Biochemist: A lysine on one of the target's helices faces both the framework and the loops of our nanobody. The target is a nucleotide excision repair endonuclease from Bacillaceae, possibly just one domain.

Target: MIKIVIPKTDVFILKQKQLGDISEPKLSSIYGFTDYRKIPRDVAGIYMFFNKNGELLYCGQTVKLRQRIRSHFNGTTVINFNLDEVYKIAVFFVPDALDREIYESYIINKLEAKYNIDKVFFRKVEPLPNSNNHN

Starting nanobody: EVQLVESGGGLVQAGGSLRLSCAASGFTFPISVTTWYRQAPGKEREWVAAIFTRGITNYADSVKGRFTISRDNSKNTVYLQMNSLKPEDTAVYYCNVEAHPNIYTPYEYWGQGTQVTVSS

Modelled complex:
């Protein structure tokens, strides 16, 4: 695998602790994330969801980071793993579309993202189950 | 030793202006983002504005268009220019600095706070 320097993270959002961490509006009352407004509106980049053990759960790219992350957590964008597993959200800003594609593909495979389906080359990808259609 | 020193708070009439400063020293690696928070008595602390290393800025909806965050790299100082102040802007304002040397770990530092009081 070629070596690409992953940029330092621009924004971290940590899951709210059970008590005493309600300093900002949450992404969702269910998931306990705060400080999502630290992500500027209309900024393009890469977002990464990590579990408590520091494992990459999911990596995506978008032209509107704040809006995309909000959509995942309010259920308007399909994401096929349990969002309760997410402990930390990390984003970095990337205005160039080609650079976003390169970073996304590299990060998914370098950090072995657990739940990505597309752009996965380190494991076999199985079709996602529907609520009423397995197999 | 890492130090953050806020200054510029005070008493001002509604419609007035104040300029807060956050001077940073003692950091061993580059600051990634400087953020102003505020906390009014009996309320939760809230995020106000941030400035990132590449000059991208971000504002809470309640202050957008009235507050401007800026940075003077020669003085390692971040400013919050607060215009058209309202009584609801009354709070202790805290400077927060994060350094992000990698994709895993933020290092976070807080100042002691500076009081802003806006009289009606």
């Amino acid at each position: 695998m070629i070596k690409i320097v992953i940029p330092k993270t621009d924004v971290f959002i940590l899951k709210q602790k059970q008590l005493g961490d309600i300093s900002e509006p949450k992404l969702s009352s269910i998931y306990g994330f705060t400080d999502y407004r630290k992500i500027p509106r209309d900024v393009a980049g890469i977002y990464m969801f990590f579990n408590k053990n520091g494992e990459l759960l999911y990596c995506g790219q978008t032209v509107k980071l704040r809006q995309r992350i909000r959509s995942h957590f309010n259920g308007t964008t399909v994401i096929n793993f349990n969002l309760d597993e997410v402990y930390k959200i990390a984003v970095f800003f990337v205005p160039d579309a080609l650079d976003r594609e390169i970073y996304e593909s590299y990060i998914i495979n370098k950090l072995e993202a657990k739940y990505n389906i597309d752009k996965v080359f380190f494991r076999k990808v199985e079709p996602l189950p529907n609520s009423n259609n397995h197999n | 030793e890492v130090q953050l020193v806020e200054s510029g708070g005070g008493l001002v009439q509604a419609g007035g202006s104040l300029r807060l400063s956050c001077a940073a020293s003692g950091f061993t690696f580059p600051i990634s983002v400087t953020t102003w928070y505020r906390q009014a008595p009996g309320k939760e602390r809230e995020w106000v504005a941030a400035i990132f290393t590449r000059g991208i800025t971000n504002y809470a909806d309640s202050v957008k268009g009235r507050f401007t965050i800026s940075r003077d790299n020669s003085k390692n100082t971040v400013y919050l220019q607060m215009n058209s102040l309202k009584p609801e802007d009354t709070a202790v304002y805290y400077c927060n600095v994060e350094a992000h040397p990698n994709i895993y770990t933020p290092y976070e530092y807080w100042g002691q706070g500076t009081q802003v009081t806006v009289s009606s």

Structural biologist: That lysine is K38, numbering each chain sequentially, without an antibody scheme. All structures and outcomes here are computed, and none has been confirmed by experiment. Every edit is on the binder.

Biochemist: In CDR3, Y104 packs against target F50 and makes a backbone hydrogen bond to K88, P106 rests on F12, and N102 grazes T9 and F12. Will N102W+Y104V+P106D let the binder engage more strongly?

Structural biologist: No, far less strongly, by prediction. No reliable pose emerges, and the blame can't be divided among the edits.

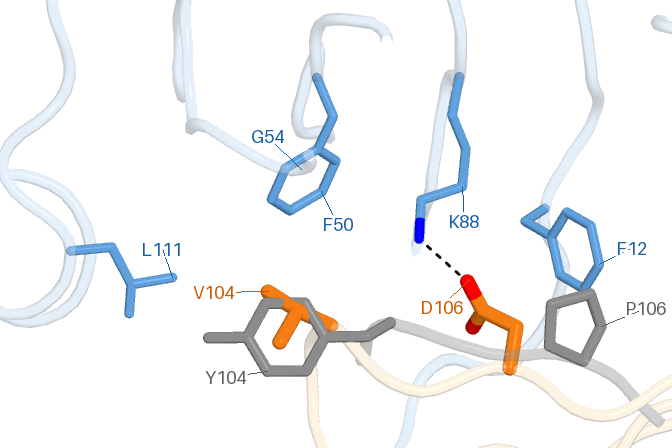
Y104V and P106D near target F12, F50 and K88, with old side chains gray, new ones orange and target residues blue. Each close-up shows one of several predicted models, with close polar atoms joined by dashes; a bond that most other predictions lack is treated as absent in the text.

Biochemist: R54 in CDR2 forms a salt bridge with target D10 and hydrogen-bonds to F93's backbone. S32 has no steady contact, and T105 brushes F12 and K88. Verdict on S32A+R54Y+T105F?

Structural biologist: Predicted to be severely detrimental, with placement uncertain. Losing the charge pair may contribute, but it isn't isolated.

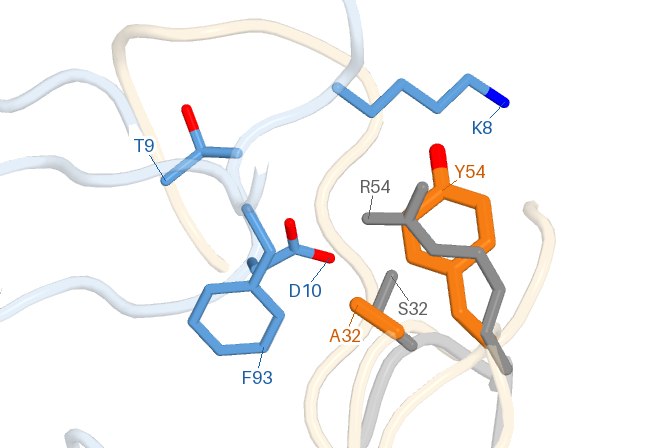
R54Y and S32A with target T9, D10 and F93.

Biochemist: In CDR2, F52 packs against target D10, V11, P40 and F93, while N58 touches P40 and hydrogen-bonds to the R37 and K38 backbone. If F52V+N58K+Y104W went in, also altering the F50 contact, would the complex be more or less stable?

Structural biologist: Much less stable in the model, which finds no convincing arrangement. Any of these edits could be responsible.

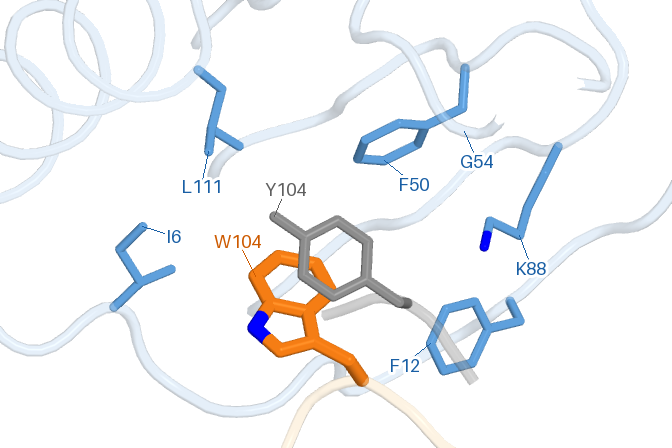
Y104W laid onto the earlier pose, near target F12, F50 and K88.

Biochemist: Which direction does binding move with Y104K alone, replacing the ring against target F50?

Structural biologist: Downward, says the prediction, and the pose is unresolved. A flexible, charged lysine probably substitutes poorly for aromatic packing.

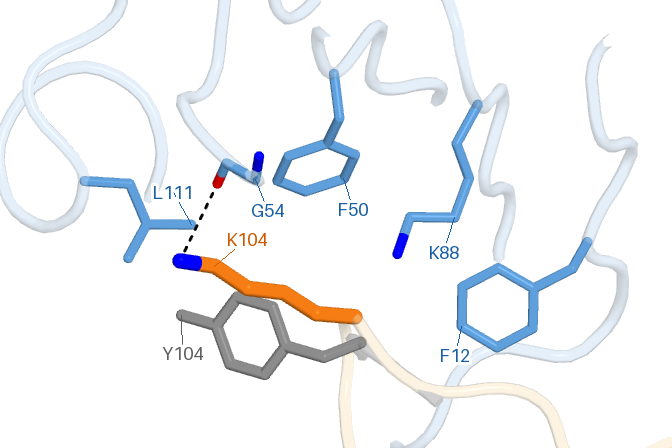
Y104K beside target F50, G54 and K88.

Biochemist: E98 in CDR3 forms a salt bridge with target K38. Tell me whether E98D leaves binding better or worse than the running best.

Structural biologist: Far worse, as modelled, with no trustworthy pose. Aspartate keeps the charge but is a carbon shorter, so it may not reach.

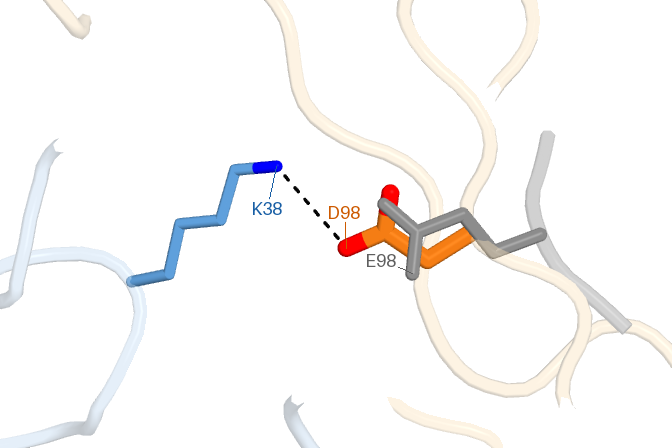
E98D with target K38.

Biochemist: I103 in CDR3 only skims a largely hydrophobic target patch including I6, M48, F50 and L111. Will I103Y strengthen engagement?

Structural biologist: Yes, predicted binding is stronger, making this the running best. Y103 packs against target I6, F50 and L111, and its backbone bonds to T9. Binder N102 gains a backbone hydrogen bond with T9 too, and Y104 settles against G54 and K88. The larger ring probably fills space that isoleucine leaves empty.

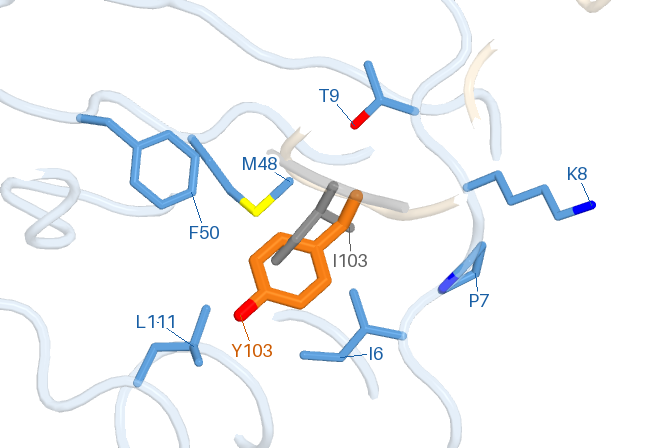
I103Y among target I6, T9, M48, F50 and L111.

Biochemist: Verdict on F52Y, adding a hydroxyl to the ring against target V11, P40 and F93?

Structural biologist: Neutral in the prediction, so F52 stays. Tyrosine keeps that packing and bonds to target K38's backbone. Binder S32 and N96 gain hydrogen bonds while N58 and H100 lose some, which looks like an even trade.

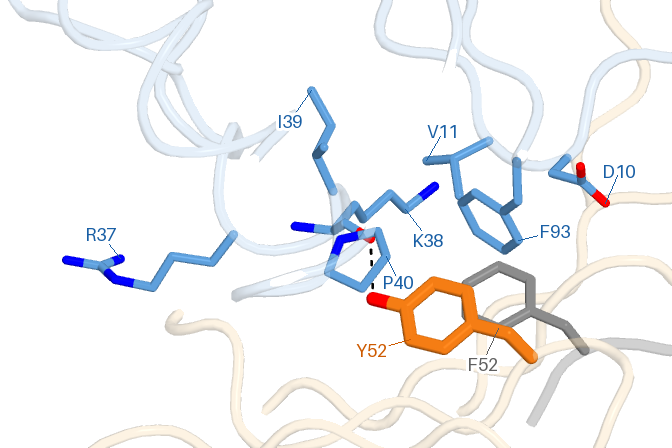
F52Y with target V11, K38, P40 and F93.

Biochemist: R54 pairs with target D10, Y104 lies against F50, G54 and K88, and T105 grazes F12. Would R54D+Y104K+T105I make the complex more or less stable?

Structural biologist: Far less stable, computationally, with no dependable pose. Y104K is already unfavorable alone, and aspartate might repel target D10.

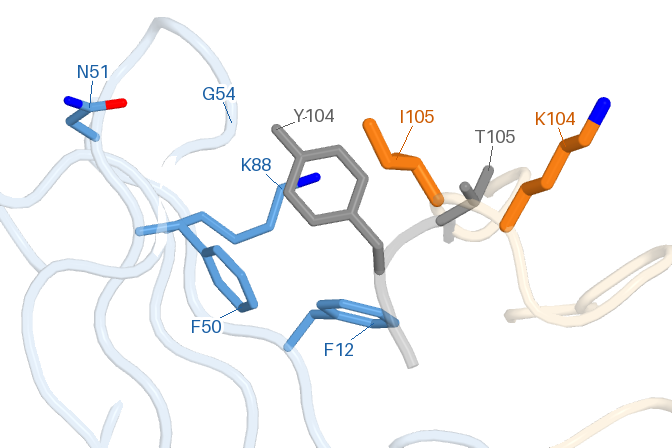
Y104K and T105I laid onto the earlier pose, near target F12, F50 and K88.

Biochemist: Which way does binding move with Y103P+Y104M+T105L? The tyrosines cover target I6, F50 and L111, while T105 hardly touches anything.

Structural biologist: Sharply downward in the model, which cannot settle on a pose. Both rings go, and proline constrains the backbone, but the effects can't be separated.

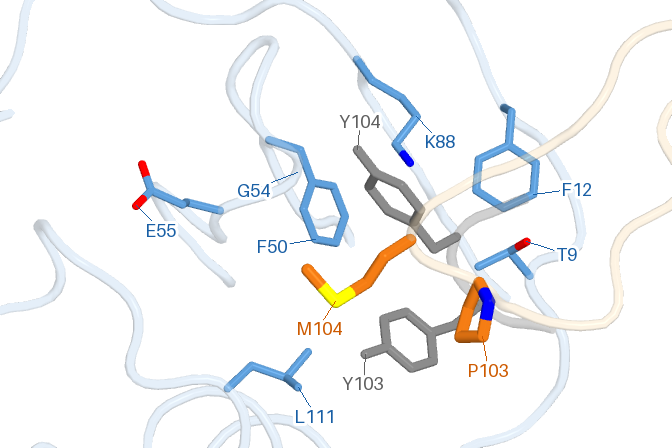
Y103P and Y104M near target T9, F50 and L111.

Biochemist: N58 hydrogen-bonds to the target backbone at R37 and K38. Is N58L better or worse than the running best?

Structural biologist: Predicted far worse, with the binder's position in doubt. Leucine is similar in size but its side chain cannot hydrogen-bond, which likely matters here.

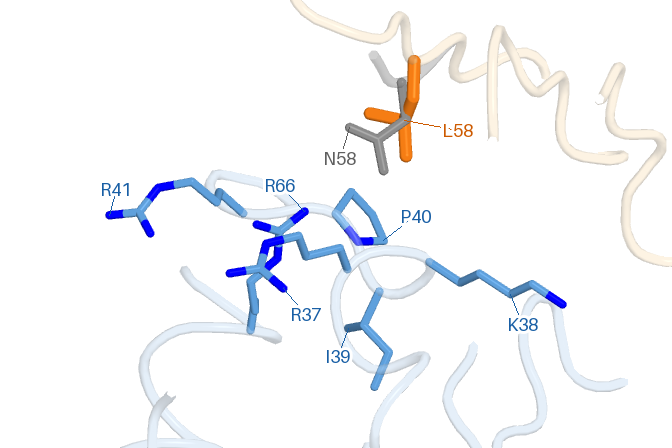
N58L beside target R37, K38 and P40.

Biochemist: Will F52L, in place of the ring against target V11, P40 and F93, give stronger engagement?

Structural biologist: No, much weaker is expected, and no credible pose appears. Since tyrosine is tolerated, this spot seems to need a broad aromatic face.

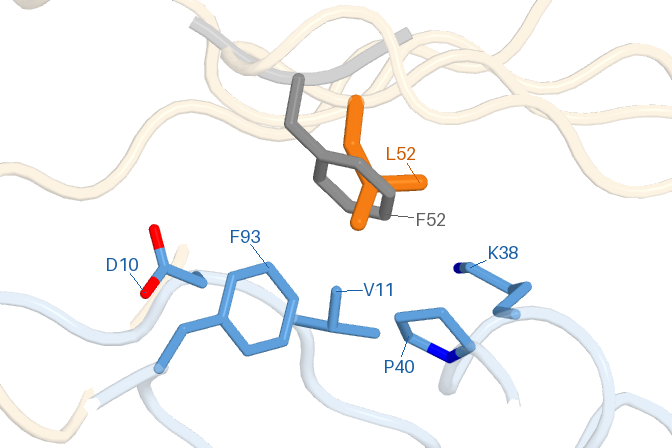
F52L with target V11, P40 and F93.

Biochemist: Verdict on F52V+N58L+Y103W, changing the contacts with target P40, the K38 backbone and F50?

Structural biologist: Strongly detrimental by prediction, without a clear pose. N58L alone does comparable damage, so we learn little about tryptophan at 103.

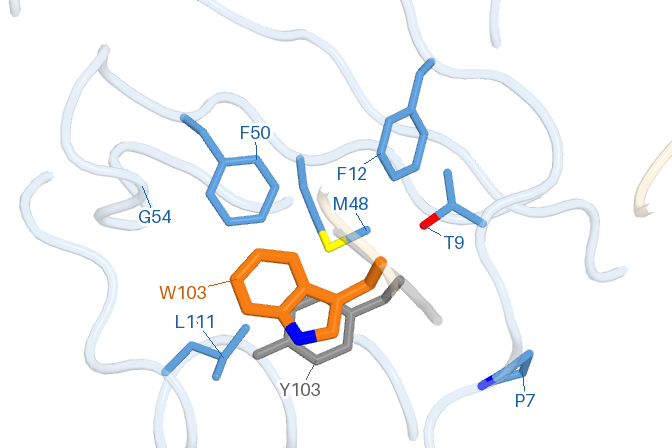
Y103W near target T9, M48, F50 and L111.

Biochemist: P106 rests on target F12. With P106R, is the complex more or less stable?

Structural biologist: More stable, as computed, and it becomes the running best. R106 still packs against F12, and binder N58 gains a hydrogen bond to target R66. Arginine's long side chain may lie well on the ring, but the contacts offer no clear explanation.

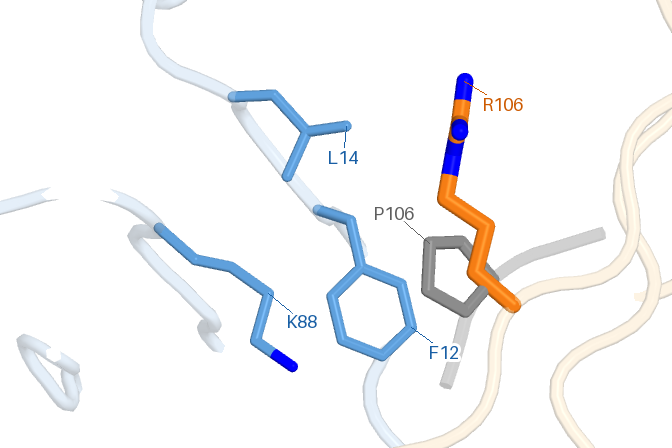
P106R with target F12, L14 and K88.

Biochemist: R54 pairs with target D10 and both packs against and bonds to F93. Where does R54F move binding?

Structural biologist: Downward in the prediction. Phenylalanine makes no lasting contact, and binder Y104 loses its backbone bond to target K88. The arginine's charge and reach probably matter.

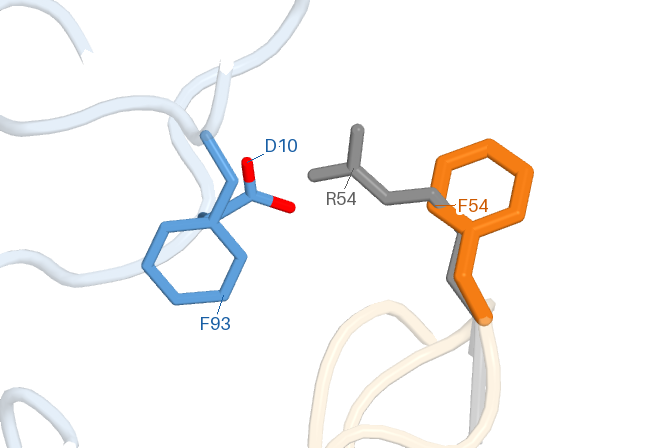
R54F with target D10 and F93.

Biochemist: V33 in CDR1 grazes target D10, T57 grazes P40, and N58 bonds to R37, K38 and R66. Tell me whether V33E+T57I+N58S beats the running best.

Structural biologist: It is predicted to bind better, and all these edits carry forward. E33 forms a salt bridge with target K38, as E98 loses its own, and bonds to F12's backbone. S58 keeps the R37 and K38 backbone bonds, while I57 hardly touches P40. Binder T35 and F52 now pack against K38, and T53 bonds to D10. A snugger setting for the lysine may explain it, though no edit can be credited individually.

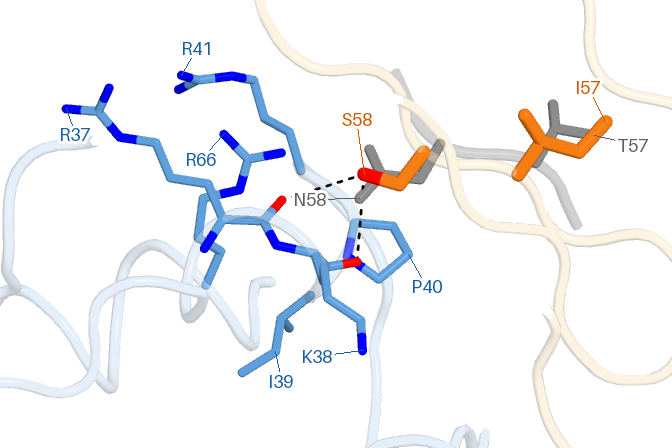
N58S and T57I near target R37, K38, P40 and R66.

Biochemist: A99 in CDR3 has no steady target contact. Will A99V make the binder engage more strongly?

Structural biologist: Yes, in the model, giving a new running best. V99 has no steady contact either. Binder Y103 gains packing against target M48, while E33's bond to F12 and F52's contact with K38 disappear. Valine may shape the loop, but the contacts don't establish that.

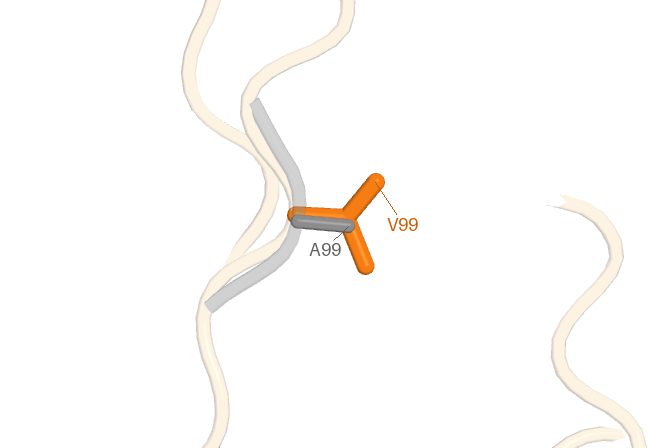
A99V, with no target residue close enough to draw.

Biochemist: T105 just brushes target F12. Verdict on T105A?

Structural biologist: Predicted neutral, so T105 stays. Alanine brushes F12 too, suggesting this side chain contributes little.

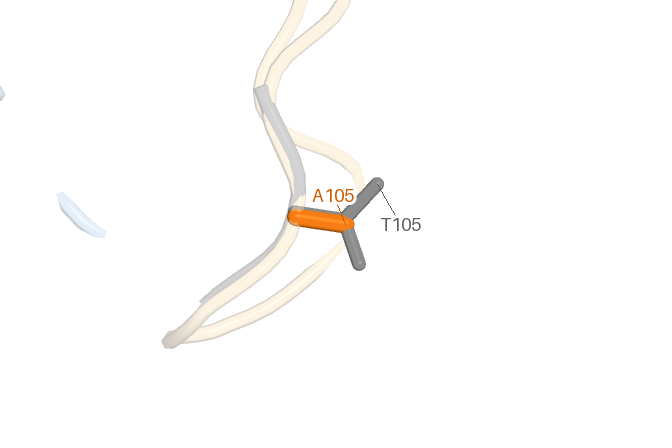
T105A, with no target residue near enough to show.

Biochemist: I56 in CDR2 packs against target P40 and F93. Would I56L make the complex more or less stable?

Structural biologist: About equally stable, by prediction, so I56 stays. Leucine keeps both contacts and adds target V43, while binder T53 loses its bond to D10. Either hydrophobic shape seems to fit.

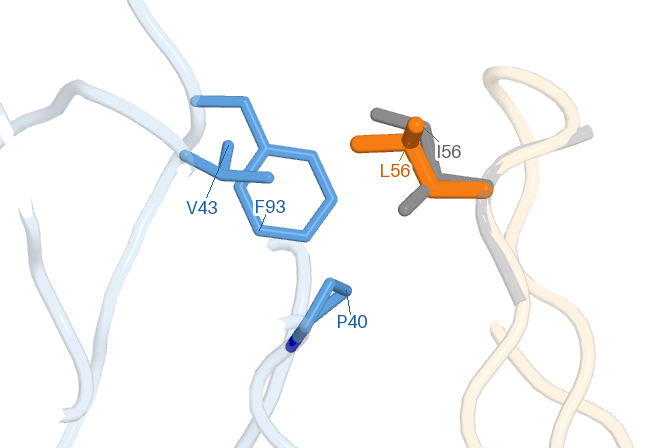
I56L with target P40, V43 and F93.

Biochemist: Which design is best overall?

Structural biologist: The one carrying V33E+T57I+N58S+A99V+I103Y+P106R. It is predicted to bind far better than the start, with a confidently modelled interface.

Final nanobody: EVQLVESGGGLVQAGGSLRLSCAASGFTFPISETTWYRQAPGKEREWVAAIFTRGIISYADSVKGRFTISRDNSKNTVYLQMNSLKPEDTAVYYCNVEVHPNYYTRYEYWGQGTQVTVSS

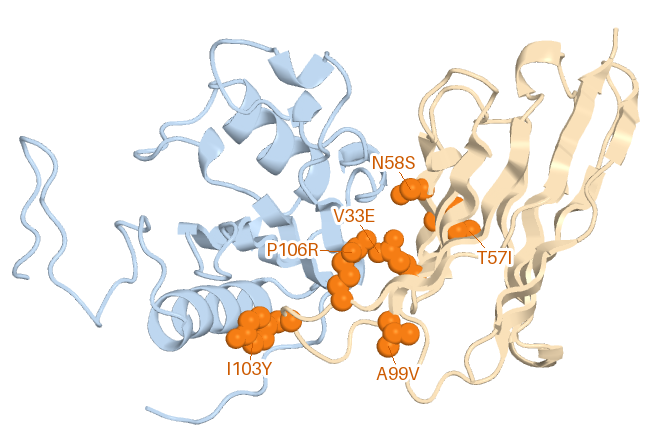
The whole final complex, with the target pale blue, the binder pale orange and the changed side chains as orange spheres.

Biochemist: So what does this target want from a binder?

Structural biologist: The predictions favor aromatic rings on its hydrophobic patches: tyrosines at binder 103 and 104 around target F50, and phenylalanine or tyrosine at 52 against V11, P40 and F93, with isoleucine or leucine at 56 alongside.

They also favor matched charges. Target D10 suits arginine at 54, and K38 suits a glutamate within reach, from 98 initially and 33 finally. A small polar residue at 58 bonds to K38's backbone, while binder T35 and W47 pack against that lysine. Binder H100, N102 and Y103 hydrogen-bond with target T9. Arginine at 106, against target F12 and L14, and valine at 99 both help, for less certain reasons.

The modelled results argue against leucine at 52 or 58, phenylalanine at 54, lysine at 104, and shortening a glutamate that pairs with target K38.